Biochemist: The target is an N-acetyltransferase from Microbacteriaceae: MNDITHEPDAHRYVLRRGGELVSALEYRDQGAGTVMHHTVTVPKFRGHGFAGELVEFAVNDVEARGAGPIIPSCWYVADWFARHPERRALLSRG

The starting antibody Fv, numbered sequentially along each chain, is: VH: QVQLVQSGAEVKKPGASVKVSCKAFGYTFTSHDIHWVRQAPGQGLEWVGWIEPDYGITNYAQKFQGRVTMTRDTSISTAYMELSRLRSDDTAVYYCARLNEREWSLDIWGQGTMVTVSS VL: DIQMTQSPSSVSASVGDRVTIACRASESEFDMLNWYQQRPGKAPQLLIYANDKLHSGVPSRFSGSGSGTDFTLTINSLQPEDFATYYCQQIFFSTSTFGGGTKLEIK

Folding the sequences together gives this model.
Amino acid sequence: MNDITHEPDAHRYVLRRGGELVSALEYRDQGAGTVMHHTVTVPKFRGHGFAGELVEFAVNDVEARGAGPIIPSCWYVADWFARHPERRALLSRG
Amino acid sequence: QVQLVQSGAEVKKPGASVKVSCKAFGYTFTSHDIHWVRQAPGQGLEWVGWIEPDYGITNYAQKFQGRVTMTRDTSISTAYMELSRLRSDDTAVYYCARLNEREWSLDIWGQGTMVTVSS
Amino acid sequence: DIQMTQSPSSVSASVGDRVTIACRASESEFDMLNWYQQRPGKAPQLLIYANDKLHSGVPSRFSGSGSGTDFTLTINSLQPEDFATYYCQQIFFSTSTFGGGTKLEIK
Repeated sequence: MNDITHEPDAHRYVLRRGGELVSALEYRDQGAGTVMHHTVTVPKFRGHGFAGELVEFAVNDVEARGAGPIIPSCWYVADWFARHPERRALLSRG
Repeated sequence: QVQLVQSGAEVKKPGASVKVSCKAFGYTFTSHDIHWVRQAPGQGLEWVGWIEPDYGITNYAQKFQGRVTMTRDTSISTAYMELSRLRSDDTAVYYCARLNEREWSLDIWGQGTMVTVSS
Repeated sequence: DIQMTQSPSSVSASVGDRVTIACRASESEFDMLNWYQQRPGKAPQLLIYANDKLHSGVPSRFSGSGSGTDFTLTINSLQPEDFATYYCQQIFFSTSTFGGGTKLEIK
């Protein structure tokens, strides 16, 4: 039902539901890491865990692409890592 | 009090550059993007770009690409917009505004800086 | 390449009137539209975010409605301080777009 895609030319990960845009995570490549600096969810879709699904997908994709470390500039991503301490190694590879 | 205070009016000749400052008060400067928006006399609002001040990430409207540079100095909570190779149609009031990420809106605006480009 | 079209470009009304201002997006992406008020000689101020949410401190005579591509700002019981130009806006990651504005003049 949920469709999450990486749009690399737009520097974002996007969650769509039935074709409707639900949530997006924006990043920039900065030196030797990926700065995740915006996470936005359309208000009517808030409170359903969609942003968390999106962050998890983006984190997994950055890891798979070897584009780490992840720099959680956005409060939502930072909070996500606080709640997933088993993924903390992705915040530093140096 | 949360506010943005901008530098004073500037008069420039065509071909010059201008650098406008925007100082933040009453909130954590590095936690919010700063957008720049201009308004020519008698005209509407035109988006110029934004800067994310923690890491200095920028994004500029295509119209200004190559002429605008947005920077910041986090030690004094100040954002800057520099526009080069000025021409008469760059005459405008330049505003800075803070992005509220929860609202996805520009919730706090500076008072504006008039930039006049004339020969 | 999303364009925001506002109508009307100007409107005259009397104190106490109800005024509506329309904003149309050329396509729908994020369904989150903002409205701003700009009084003469002043910076814009946020009125409405996310289509219909009042910003803190905004009087309840202001309301927003709409979704997708068609949005409306309504001012019920117009007051003298409501003389201003009103702008709609959507913020996208790659760009941000304002409508052309609607100037409200009181008779």

Structural biologist: All structures and binding effects here are computed predictions, not laboratory measurements.

Biochemist: What does heavy-chain Trp50Ser + Trp104Gln do?

Structural biologist: Trp50 rests against target His37 and His38, and Trp104 against target His38 and Val40. Predicted affinity is essentially unchanged, so the starting design remains the incumbent. Ser50 loses contact, while Gln104 keeps Val40. A new hydrogen bond from heavy-chain Glu101 to the target's Thr39 backbone may compensate.

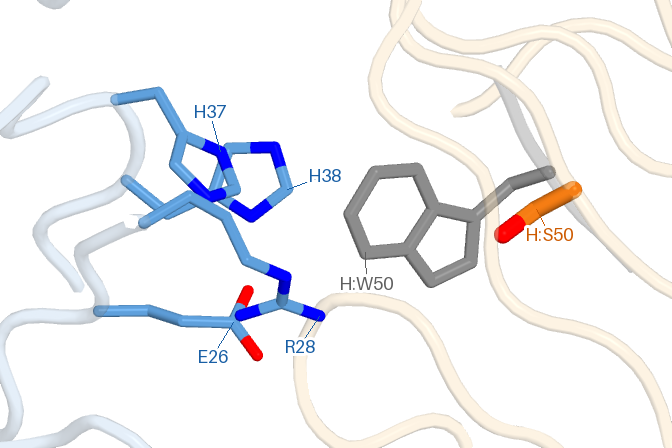
Heavy-chain Trp50Ser, old side chain gray and new orange, with target Glu26, Arg28, His37 and His38 in blue. Only one of the repeated predictions is pictured each time, with dashes for its possible hydrogen bonds; the discussion ignores those that don't recur across predictions.

Biochemist: And heavy-chain Thr58Ile?

Structural biologist: Thr58 only grazes target Arg28. Predicted affinity rises, making this variant the incumbent. Ile58 hydrogen-bonds to Arg28 through its backbone, so the side chain may help by positioning the loop. Light-chain Ser94 also gains a hydrogen bond to target Glu26.

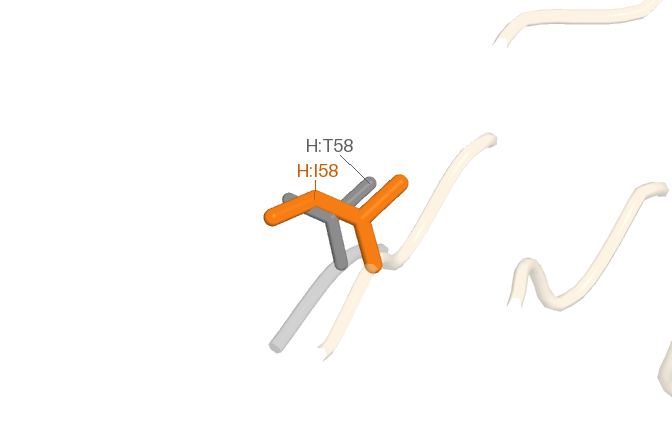
Heavy-chain Thr58Ile, with no target residue near enough to draw.

Biochemist: What about heavy-chain Ile57Gln + Trp104Thr?

Structural biologist: Ile57 lies against target Arg28, Val35 and His37, while Trp104 covers His38 and Val40. Predicted affinity falls sharply. Gln57 hydrogen-bonds to target Gln30 but leaves Val35 and His37, and Thr104 hardly reaches the target. Lost hydrophobic packing at either site could be responsible.

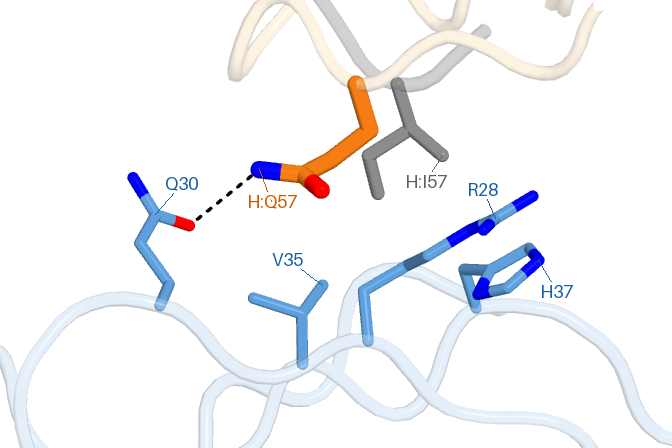
Heavy-chain Ile57Gln with target Arg28, Gln30, Val35 and His37.

Biochemist: How does heavy-chain Tyr55Trp + Ile57Val + light-chain Phe93Met fare?

Structural biologist: On the target, Tyr55 touches Val35, Ile71 and Ser73; Ile57 the patch just described; and Phe93 Arg12, Leu21 and Ala24. This variant is expected to be a much weaker binder. Trp55 retains only Ile71, Val57 keeps its partners, and Met93 shifts toward target His38 and Val40. Heavy-chain Ile58 loses its hydrogen bond, which may contribute, but no mutation is isolated.

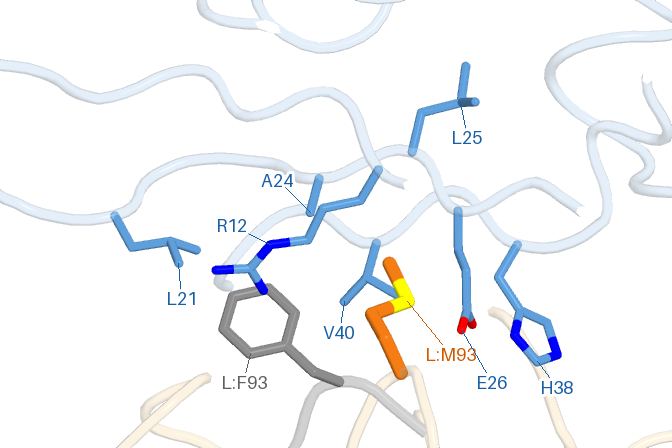
Light-chain Phe93Met with target Arg12, Leu21, Ala24, Leu25, Glu26, His38 and Val40.

Biochemist: And heavy-chain Glu101Gln + light-chain Met32Leu + Ile91Phe?

Structural biologist: Glu101 contacts target Trp75, Met32 meets target Val40 and Pro43, and Ile91 has no lasting partner. The variant outperforms the incumbent in silico and replaces it. Gln101 merely brushes the target, Leu32 keeps Pro43, and Phe91 stays unengaged. Heavy-chain Asp33 gains packing against target His38, but the contacts don't clearly explain the improvement.

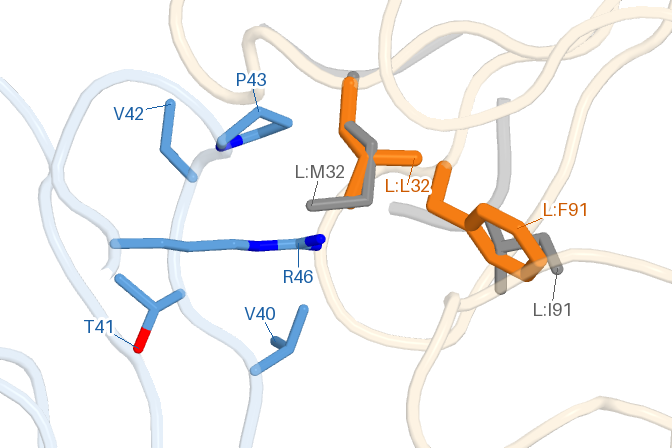
Light-chain Met32Leu + Ile91Phe with target Val40, Thr41, Val42, Pro43 and Arg46.

Biochemist: What happens with heavy-chain Asp33Glu?

Structural biologist: Asp33 hydrogen-bonds to target His38 and sits against it. The mutation is predicted to destabilize the complex. Glu33 keeps both interactions, so contacts offer no explanation; perhaps the longer side chain fits with strain.

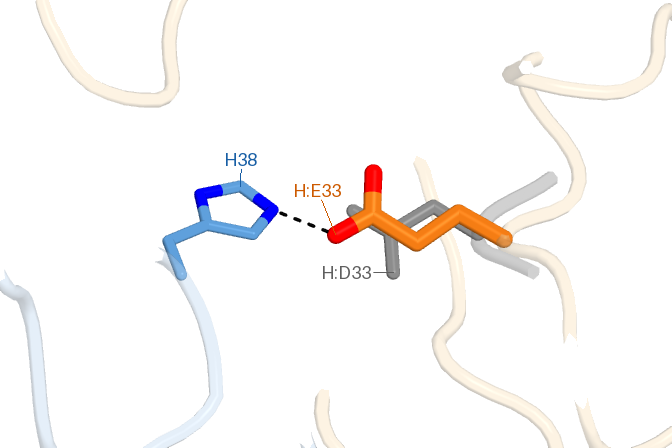
Heavy-chain Asp33Glu with target His38.

Biochemist: And light-chain Phe30Met?

Structural biologist: Phe30 leans on target Leu21 and Val40. Predicted affinity holds steady, and phenylalanine stays. Methionine reaches the same residues, suggesting that this hydrophobic patch doesn't require a ring.

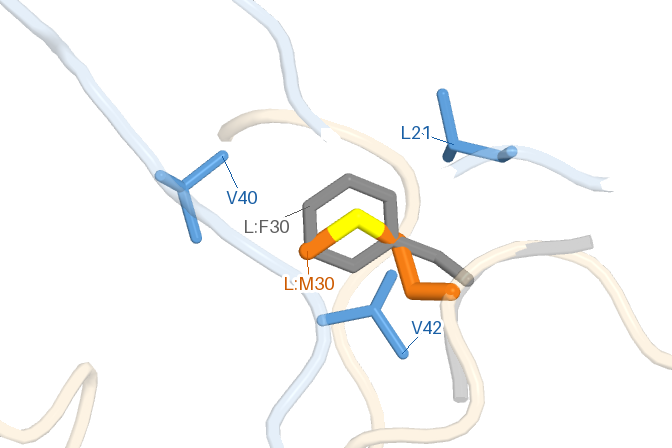
Light-chain Phe30Met with target Leu21, Val40 and Val42.

Biochemist: What about heavy-chain Ser31Asp + Glu52Leu?

Structural biologist: Ser31 makes no consistent contact, and Glu52 skims target His37 and Ser73. The pair is predicted to stabilize the complex and is carried forward. Asp31 remains unengaged, while Leu52 settles against His37. Heavy-chain Asp54 now hydrogen-bonds to target Ser73, and heavy-chain Gln101 to the His37 backbone. Replacing a poorly paired charge with a hydrophobic group plausibly helps, though Asp31 could contribute.

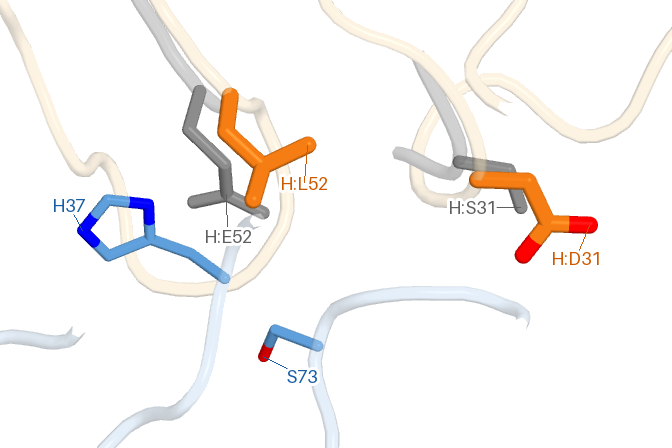
Heavy-chain Ser31Asp + Glu52Leu with target His37 and Ser73.

Biochemist: What does light-chain Leu32Met do?

Structural biologist: Leu32 touches target Pro43. The reversion performs about equally in silico, so leucine remains. Methionine adds target Val40 without evident benefit, suggesting that the earlier gain owed more to heavy-chain Gln101 or light-chain Phe91.

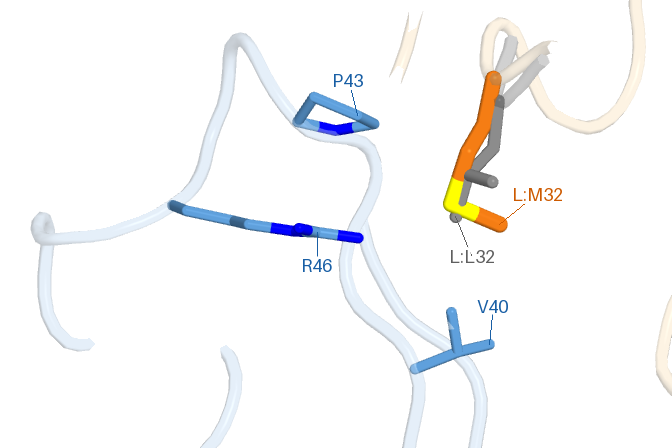
Light-chain Leu32Met with target Val40, Pro43 and Arg46.

Biochemist: And light-chain Asn51Met + Phe93Glu?

Structural biologist: Asn51 grazes target Pro43, while Phe93 covers target Arg12, Val14, Leu21 and Ala24. The variant underperforms badly in silico. It cannot be placed reliably on the target, so its contacts are unknown. Burying a charge against that largely nonpolar patch could be costly, although Met51 may share the blame.

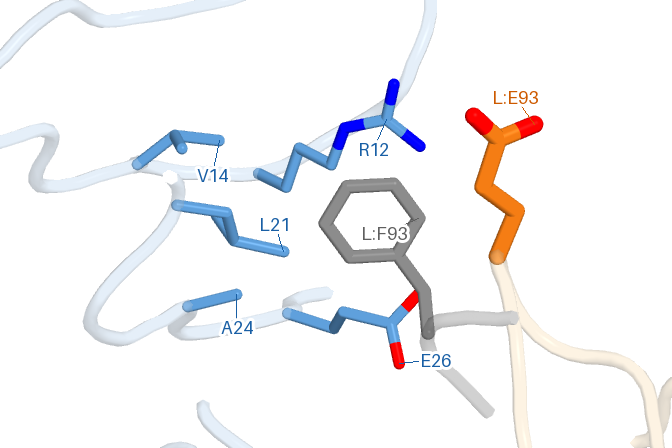
Light-chain Phe93Glu, overlaid on the incumbent's pose, with target Arg12, Val14, Leu21, Ala24 and Glu26.

Biochemist: How about heavy-chain Gln101Ile + Arg102Tyr + light-chain Phe30Val?

Structural biologist: Gln101 hydrogen-bonds to target His37 and Trp75, Arg102 rests on that tryptophan, and Phe30 meets target Leu21 and Val40. Predicted affinity falls steeply. Ile101 and Tyr102 both touch Trp75, but those hydrogen bonds vanish and Val30 disengages. Isoleucine lacks glutamine's amide and valine lacks phenylalanine's reach; either could matter.

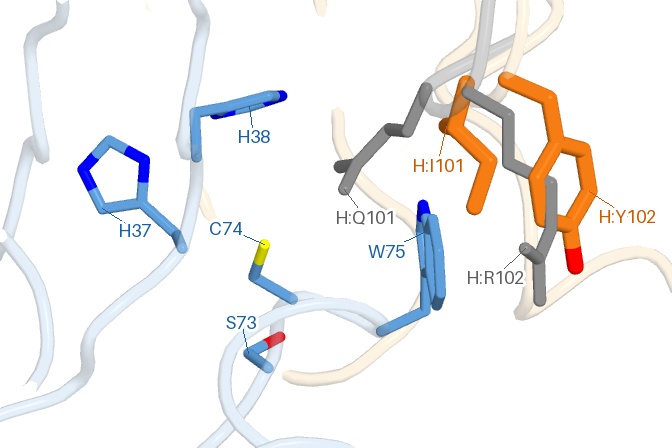
Heavy-chain Gln101Ile + Arg102Tyr with target His37, His38, Ser73, Cys74 and Trp75.

Biochemist: And heavy-chain Leu99Ser + light-chain Ala50Val?

Structural biologist: Leu99 lightly touches target His38, and Ala50 sits against target Pro43. This is expected to be a weaker binder. Val50 keeps Pro43, but Ser99 loses contact. Heavy-chain Gln101's bond to target His37 and light-chain Glu29's salt bridge to target Arg16 also disappear, suggesting that the size changes unsettle neighboring loops.

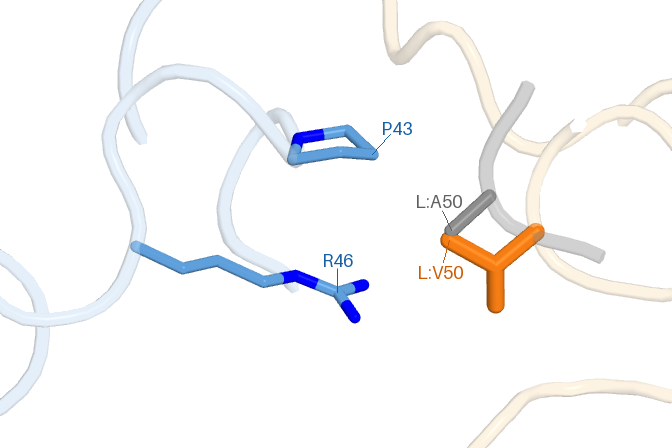
Light-chain Ala50Val with target Pro43 and Arg46.

Biochemist: What happens with heavy-chain Gln101Tyr + light-chain Leu32Met?

Structural biologist: Besides hydrogen bonding, Gln101 nestles against target His38 and Cys74; Leu32 contacts target Pro43. Predicted affinity falls. Tyr101 touches target His38 and Trp75 without hydrogen bonds, and Met32 keeps Pro43. Since Leu32Met alone is neutral, losing glutamine's polar interactions is the likely cause.

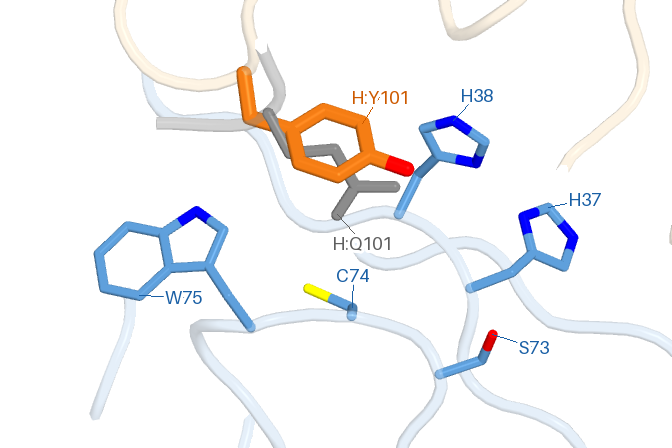
Heavy-chain Gln101Tyr with target His37, His38, Ser73, Cys74 and Trp75.

Biochemist: What about heavy-chain Trp50Asn + Arg102Trp?

Structural biologist: Trp50 covers target His37 and His38, and Arg102 lies along target Trp75. The pair is predicted to destabilize the complex greatly. Asn50 disengages, Trp102 makes only glancing contact, and heavy-chain Gln101 loses its His37 bond. Earlier variants lose Trp50 contacts with mixed results, and one removes its ring harmlessly, so the lost Trp75 packing may matter, though neither mutation is isolated.

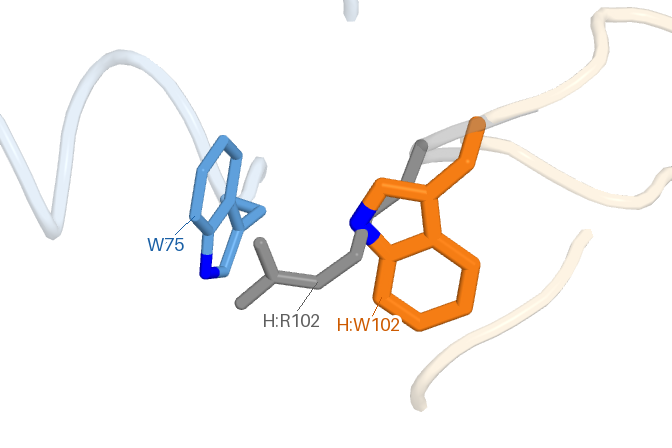
Heavy-chain Arg102Trp with target Trp75.

Biochemist: And heavy-chain Tyr55Arg?

Structural biologist: Tyr55 contacts target Ile71. Predicted affinity is about the same, and the incumbent stays. Arg55 retains Ile71 and adds a backbone hydrogen bond to target Gln30; its long aliphatic stem may substitute for the ring.

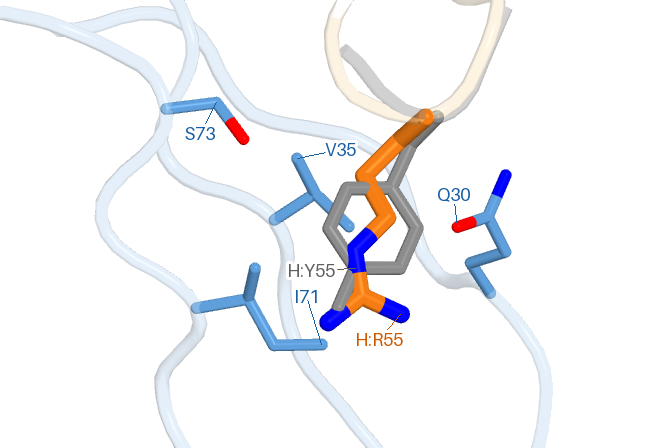
Heavy-chain Tyr55Arg with target Gln30, Val35, Ile71 and Ser73.

Biochemist: Which design is best overall?

Structural biologist: The one carrying heavy-chain Ser31Asp + Glu52Leu + Thr58Ile + Glu101Gln and light-chain Met32Leu + Ile91Phe. It is expected to be a much stronger binder than the starting design, with a confidently modelled interface.

Its sequence is: VH: QVQLVQSGAEVKKPGASVKVSCKAFGYTFTDHDIHWVRQAPGQGLEWVGWILPDYGIINYAQKFQGRVTMTRDTSISTAYMELSRLRSDDTAVYYCARLNQREWSLDIWGQGTMVTVSS VL: DIQMTQSPSSVSASVGDRVTIACRASESEFDLLNWYQQRPGKAPQLLIYANDKLHSGVPSRFSGSGSGTDFTLTINSLQPEDFATYYCQQFFFSTSTFGGGTKLEIK

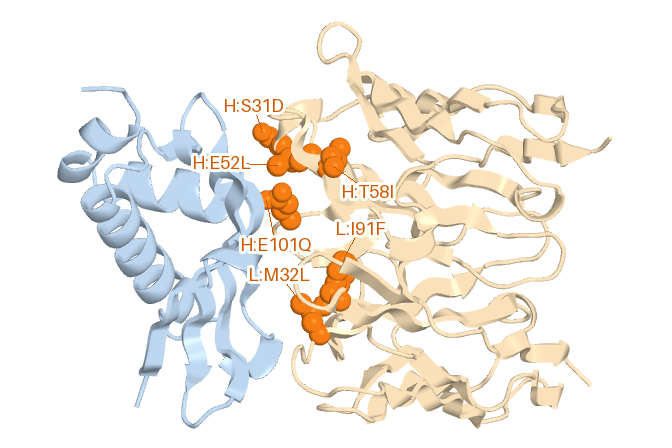
The final complex, target pale blue and binder pale orange, with mutated side chains as orange spheres.

Biochemist: So what does this target want?

Structural biologist: Around target His37, His38, Ser73 and Trp75, the predictions favor well-fitted hydrogen bonding from heavy-chain Asp33, Asp54 and Gln101, flanked by packing from heavy-chain Leu52, Ile57 and Arg102. They also favor heavy-chain Ile58, whose backbone engages target Arg28.

On the light chain, they favor hydrophobic side chains facing target Leu21, Ala24, Val40 and Pro43: phenylalanine at 93, phenylalanine or methionine at 30, and leucine or methionine at 32.

They argue against lengthening heavy-chain Asp33 or replacing heavy-chain Gln101 with isoleucine or tyrosine. More tentatively, because these mutations come in combinations, they disfavor a polar residue at heavy-chain 57, aromatics at heavy-chain 102, a short side chain at light-chain 30 and a negative charge at light-chain 93.